# Minibinder variants against an Arenibacter nicotinate-nucleotide adenylyltransferase

The target is nicotinate-nucleotide adenylyltransferase from Arenibacter, possibly a single domain of it.

Target sequence: MKTYFLALIFLGANALTYSQDAITYAHFRAPRLTGPSMVNTTLKTNVNAKFIKVLRKDYMPMRAKTLQKLVANYDISKASVFMPKQNSTYKVVMKEGKDASTTVYSYQGIILKSEQTFKSIRLPYNLSSKVIKEHPGWAIDQVECRILYEVNENPLITYKVKLKQGKDTKKLELSI

Starting minibinder: MERRESVELTFIDPGGRRRTLTAELEVYTDSREYSRRAFMALVRQLLRVARGARDVDIRVRRR

Backbone model:
């Protein structure tokens, strides 16, 4: 429930990097990487096409897709042409309204990690149906979606749901 | 010096809605030219969202 676990992307990455867990973690997942097909679209390869592909869900609203596209299309490679080849990373925070992302890029522009928050969002139908069945008499009041993406891992998509019944409230956390 | 730069982009999109986008870049490097180029690439990316917009206002903050 607390953001400490999810916000530790920054702090946990530092601890894992010092223990080499972050580097080992990315290396461990590399053999499963699947690139976009080059047969049909050889001229417009996005270095973060995998980020878009694994996060493209039918239940995601357009504002989430728009933010994710903006994050994926950030082209830092023009900066790298001029600079020394250092193993630096870049942390970019993007916000619009109640939507936010914090994304860490490699010096080559590859998304290493991304945490996203979308507030006031509709629950996917299978989750809303489950909530209604398991909590009779309670109404869905507020929904927040959080996404944790790490390169070469399956993303973690969770929903924080506030329910109301009169003046009573309770909070749920649901994963897909 | 601080290596944190931010931009706030406010505009009216073609559908008439007022939008505010903010972005902040943090770069762990001593090269000021590299940081500047990375930030300008970020600003350029945000401006693509404002294509066709009215009342475009850009505010940049350093450090």
């Amino acid at each position: 429930m607390k953001t400490y676990f999810l916000a530790l992307i920054f702090l946990g990455a530092n601890a894992l990097t010092y223990s080499q867990d972050a580097i080992t973690y990315a290396h461990f997942r590399a053999p499963r990487l699947t690139g976009p097909s080059m047969v049909n679209t050889t001229l417009k390869t996005n270095v973060n096409a995998k980020f878009i592909k694994v996060l493209r869900k039918d239940y995601m609203p357009m504002r989430a897709k728009t933010l994710q596209k903006l994050v994926a299309n950030y082209d830092i490679s023009k900066a790298s042409v001029f600079m020394p080849k250092q193993n630096s990373t870049y942390k970019v925070v993007m916000k619009e309204g109640k939507d936010a992302s914090t994304t860490v890029y490699s010096y080559q522009g590859i998304i290493l990690k991304s945490e996203q928050t979308f507030k006031s969002i509709r629950l996917p139908y299978n989750l809303s149906s489950k909530v209604i069945k398991e909590h009779p008499g309670w109404a869905i009041d507020q929904v927040e979606c959080r996404i944790l993406y790490e390169v070469n891992e399956n993303p973690l998509i969770t929903y924080k749901v506030k329910l109301k019944q009169g003046k009573d409230t309770k909070k749920l956390e649901l994963s897909i | 010096m601080e290596r944190r730069e931010s931009v706030e982009l406010t505009f009216i999109d073609p559908g008439g809605r007022r939008r505010t986008l903010t972005a902040e870049l943090e770069v762990y490097t001593d090269s000021r030219e590299y940081s500047r180029r990375a930030f300008m690439a970020l600003v350029r990316q945000l401006l693509r969202v404002a294509r066709g917009a009215r009342d475009v206002d850009i505010r940049v903050r350093r450090r």

Every structure and binding outcome below comes from computation, not experiment.

## The first helix and its neighboring strands

In this model, Arg37Phe with Ala38Gln appears to leave the binder far worse at binding the target. In the starting design's first helix, Arg37 lies against the target's Ala79 and Phe82, while Ala38 touches target Ile76 and hydrogen-bonds through its backbone to target Tyr74. The variant has no reliable docked position. A polar glutamine may suit this nonpolar patch poorly, but either mutation could be responsible, and neither is kept.

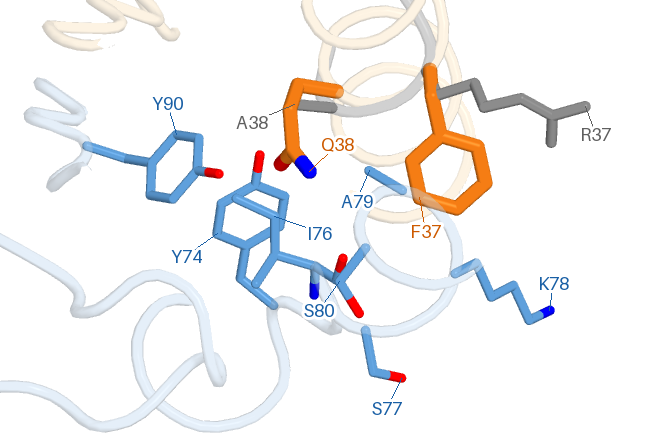
Arg37Phe and Ala38Gln overlaid near target Tyr74, Ile76, Ala79 and Tyr90, with old side chains gray, new ones orange and target residues blue. Each close-up shows one of several predicted models, with close polar atoms joined by dashes; only those that persist from model to model count as bonds in the text.

In silico, the Arg19Val variant's affinity falls far below that of the working design, which is still the starting sequence. Arg19, on the binder's second strand, forms a salt bridge with target Glu96. Valine is short and uncharged, and with it the complex no longer settles convincingly. The ion pair probably helps anchor the strand, and Arg19 stays.

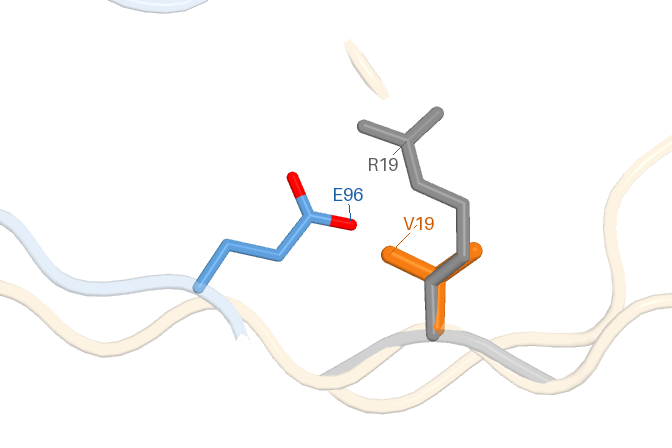
Arg19Val overlaid beside target Glu96.

Val60Thr is expected to improve binding, and this variant becomes the working design. The mutation replaces a methyl group with a hydroxyl in the binder's third strand. The binder's placement shifts, but neither residue touches the target consistently, so direct contacts do not explain the gain.

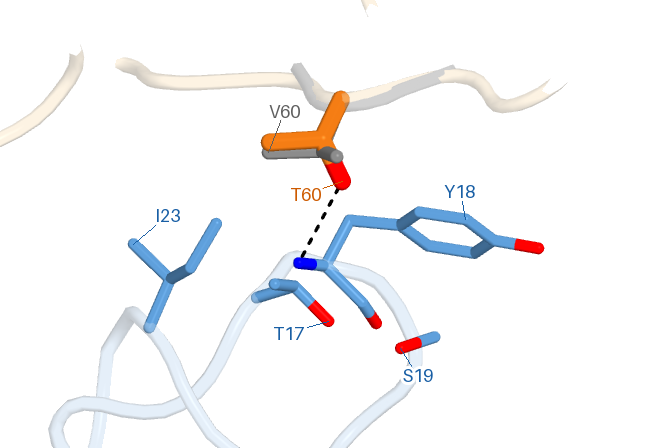
Val60Thr overlaid with target Thr17, Tyr18, Ser19 and Ile23.

With Phe39Ile in place, the binder is predicted to bind much more loosely. Neither side chain at this helix position makes a lasting target contact, although the binder moves. Losing the aromatic ring might disturb the binder's own packing, but the contacts give no answer. Phe39 is retained.

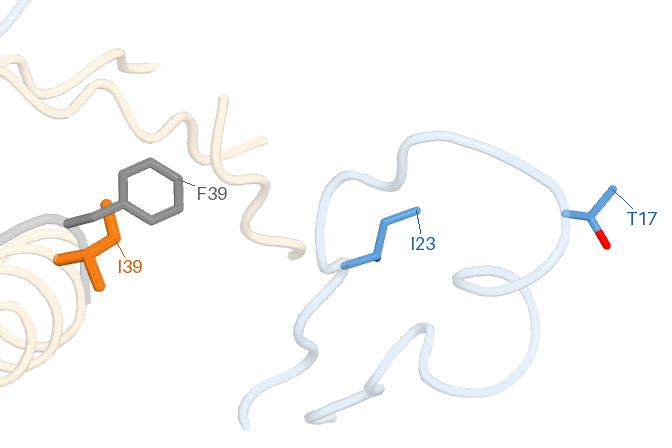
Phe39Ile with target Thr17 and Ile23.

Put simply, Ala41Pro with Leu46Arg makes the modelled binder stick far less tightly. In the working design, these two helix residues only graze the target, Ala41 at Tyr74 and Asp75, and Leu46 at Leu70. The variant finds no dependable binding mode and is dropped. Proline could distort the helix, and arginine would put a charge beside a hydrophobic residue, but their effects cannot be separated.

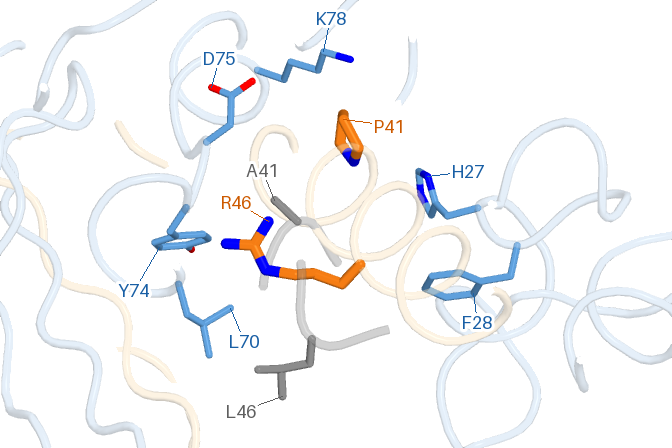
Ala41Pro and Leu46Arg overlaid near target Leu70, Tyr74 and Asp75.

## The strand pairing and the helix face

The Glu26Gln and Val56Lys variant's engagement with the target likely fades sharply. Binder Glu26 meets target Lys91 through a backbone hydrogen bond, side-chain packing and a salt bridge, whereas Val56 sits in a loop without persistent target contact. The variant's placement is uncertain. Glutamine cannot form the salt bridge, which is a plausible cause, though Val56Lys may also contribute. Neither is carried forward.

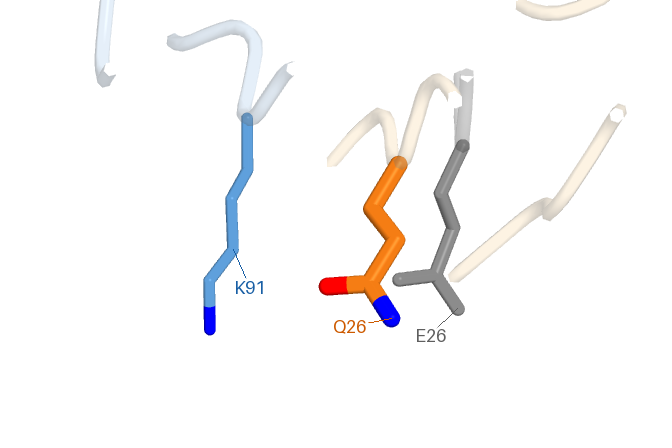
Glu26Gln beside target Lys91.

In this model, Leu21Lys with Ala23Ile appears to make a much poorer binder. Both lie on the binder's second strand, where Leu21 rests on target Glu96 and Ala23 brushes target Val93 and Met94. No credible complex emerges, even though lysine could in principle pair with Glu96. Lost hydrophobic packing at position 21 or crowding at position 23 could be responsible, and both mutations are discarded.

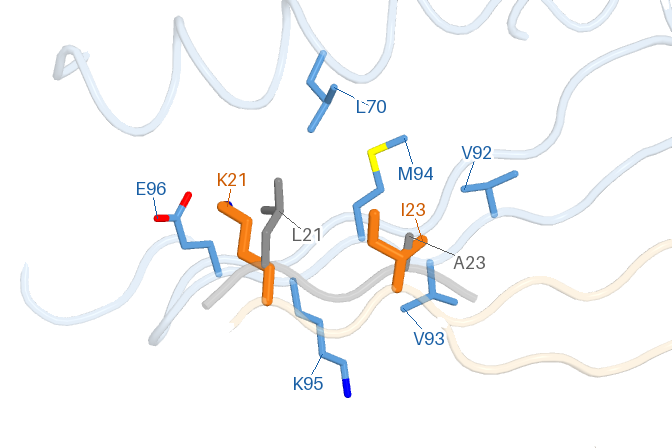
Leu21Lys and Ala23Ile overlaid near target Val93, Met94 and Glu96.

In silico, the variant combining Val43Ile and Arg62Glu improves on the working design's affinity and replaces it. Val43, in the binder's first helix, lightly touches target Phe28, but Ile43 has no stable target contact, nor does either residue at position 62 in the third strand. As the binder shifts, its Gln45 gains a hydrogen bond to the backbone of target Leu70, and its Leu21 leaves target Glu96. The benefit seems indirect and cannot be assigned to either mutation.

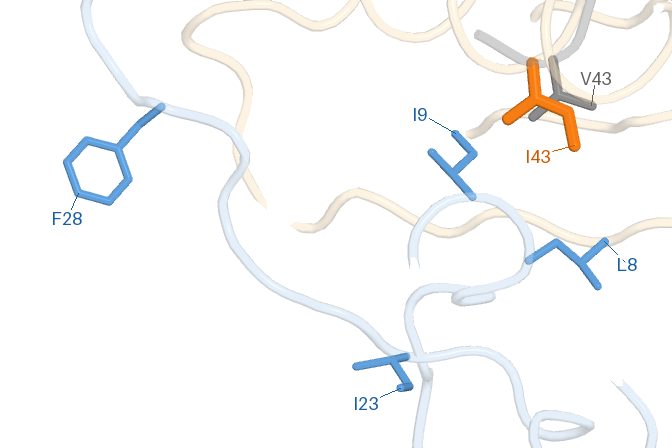
Val43Ile with target Leu8, Ile9, Ile23 and Phe28.

Together, Leu21Ile, Glu33Arg and Ala38Leu are expected to improve binding, and all three enter the working design. Leu38 keeps the backbone hydrogen bond to target Tyr74 and extends the packing from target Ile76 to Ala79 and Tyr90. Ile21 lies against target Glu96, whereas Leu21 had come to rest on target Leu70, and Arg33 contacts target Phe82 just as glutamate does. With the accompanying shift, binder Tyr34 trades target Ala79 and Ser80 for Phe82, and binder Leu46 leaves target Leu70. Fuller coverage of the nonpolar patch by Leu38 is an appealing explanation, but this variant does not isolate it.

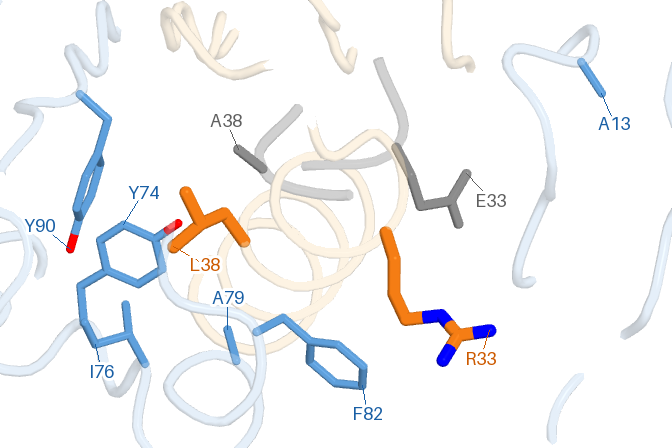
Glu33Arg and Ala38Leu with target Tyr74, Ile76, Ala79, Phe82 and Tyr90.

With Ile21Glu in place, the binder is predicted to hold the target far more loosely. Binder Ile21 packs against target Glu96, and the glutamate variant has no well-defined bound position. Two neighboring carboxylates would probably repel, and the strand also loses a hydrophobic side chain. Ile21 stays.

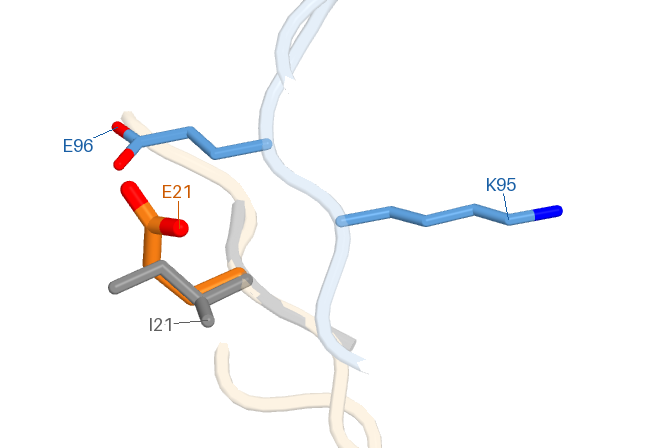
Ile21Glu overlaid beside target Lys95 and Glu96.

Put simply, Arg33Leu with Gln45Pro leaves the modelled binder sticking about as tightly as before. Leu33 takes over the contact with target Phe82. Proline gives up Gln45's hydrogen bond to target Leu70 and only skims Leu70, Asn73 and Tyr74, against which glutamine packs. Meanwhile the binder shifts, and its Leu46 returns to target Leu70, perhaps offsetting the loss. The working design is unchanged.

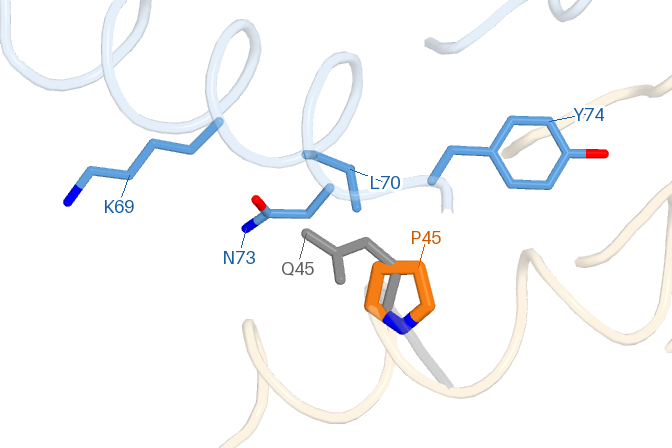
Gln45Pro with target Lys69, Leu70, Asn73 and Tyr74.

The Ile21Val and Leu38Lys variant's engagement with the target likely drops steeply. Valine shortens the binder side chain facing target Glu96, and lysine puts a charge where Leu38 covers target Ile76, Ala79 and Tyr90. The variant cannot be placed with confidence and is set aside. A nonpolar preference at position 38 would fit the results with both glutamine and lysine, although each comes with a second mutation.

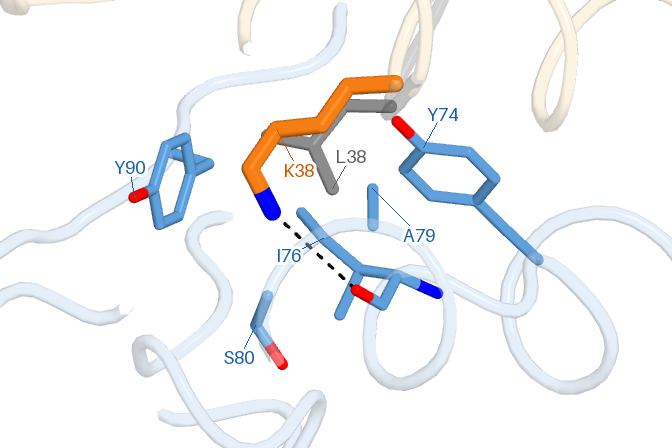
Leu38Lys with target Tyr74, Ile76, Ala79 and Tyr90.

## The edges of the interface

In this model, Glu24Met, Arg32Gln and Arg51Tyr together appear to leave the binder much worse at binding. Binder Glu24 pairs backbone to backbone with target Val93, Arg32 in the helix has no regular target contact, and Arg51 in a loop leans on target Met38. No trustworthy complex results, and none of the three is kept. Methionine could still form the backbone bond and tyrosine could still pack on Met38, so the contacts do not single out a cause.

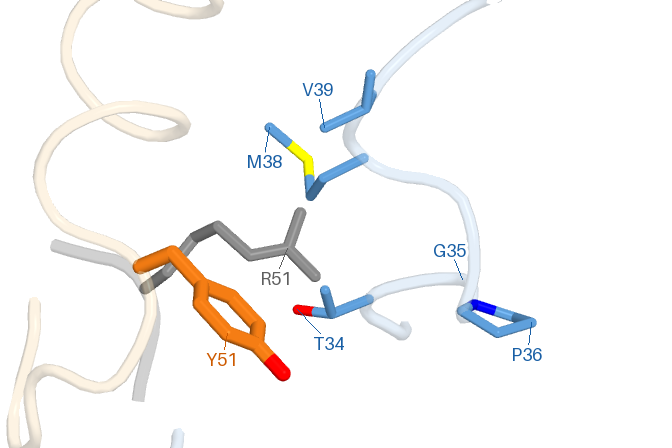
Arg51Tyr overlaid near target Pro36, Met38 and Val39.

In silico, the Arg33Glu variant's affinity is on par with that of the working design, which keeps Arg33. The binder moves, but the restored glutamate still lies against target Phe82. Charge seems to matter little here, which suggests that the earlier three-mutation gain owes more to Leu21Ile, Ala38Leu or both.

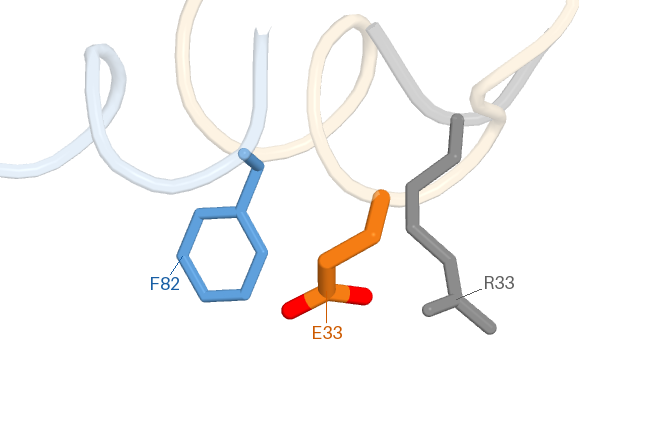
Arg33Glu beside target Phe82.

Ile58Val is expected to leave binding about as it is, and it is not adopted. It removes one carbon from a side chain in the binder's third strand. Despite a shift in placement, neither residue maintains contact with the target, consistent with tolerance of this small change.

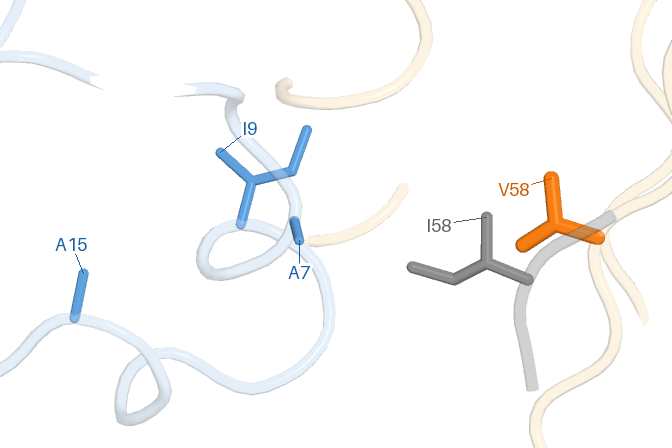
Ile58Val with target Ala7, Ile9 and Ala15.

With Arg33Lys in place, the binder is predicted to bind much as before. Lysine preserves both the positive charge and the packing on target Phe82, and the binder shifts so that its Tyr34 regains target Ala79. All the residues tried at position 33 offer aliphatic carbons to the ring, which may be all this contact needs. Arg33 remains.

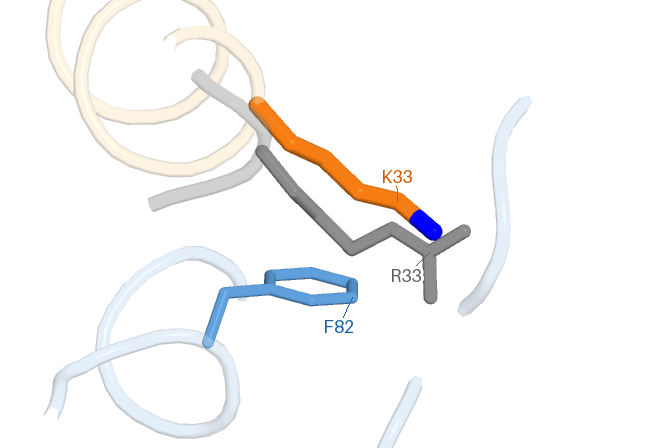
Arg33Lys beside target Phe82.

## The final interface

The best design carries Leu21Ile, Glu33Arg, Ala38Leu, Val43Ile, Val60Thr and Arg62Glu. It is predicted to bind far better than the starting design, with a confidently modelled interface.

Final sequence: MERRESVELTFIDPGGRRRTITAELEVYTDSRRYSRRLFMALIRQLLRVARGARDVDIRTRER

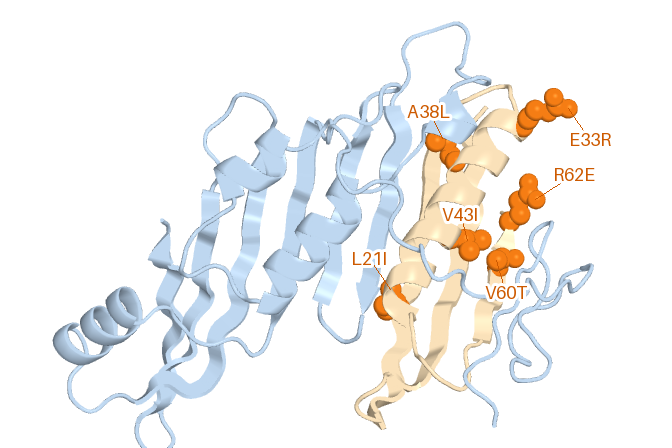
The final complex, with the target pale blue, the binder pale orange and side chains that differ from the start as orange spheres.

The predictions favor a binder that pairs a strand with the target and lays a helix alongside it. Binder Thr22, Glu24 and Glu26 form backbone hydrogen bonds with target Lys95, Val93 and Lys91, while binder Leu25 and Val27 rest on target Tyr90. Complementary charges flank this pairing, with Arg19 meeting target Glu96 and Glu26 meeting target Lys91. Position 21 fares best with a sizable hydrophobic residue such as isoleucine or leucine.

On the helix, the models favor nonpolar side chains at the center: Leu38 against target Ile76, Ala79 and Tyr90, Ala41 and Leu42 against Tyr74, Leu46 against Met94, and Val49 against Leu70. Around them, binder Tyr34 and Arg37 cover target Phe82, and Met40 and Arg51 reach target Leu8 and Met38. Binder Gln45 hydrogen-bonds to target Leu70 but appears replaceable, and position 33 accepts either charge or leucine.

The clearest changes to avoid, each predicted to be costly alone, are valine in place of Arg19, glutamate at position 21 and isoleucine in place of Phe39. Polar or charged residues at 38, arginine at 46, proline at 41 and loss of the charge at 26 also look unfavorable, though only in combination with other mutations. Positions without steady target contact deserve attention too, since changes there can move predicted binding in either direction.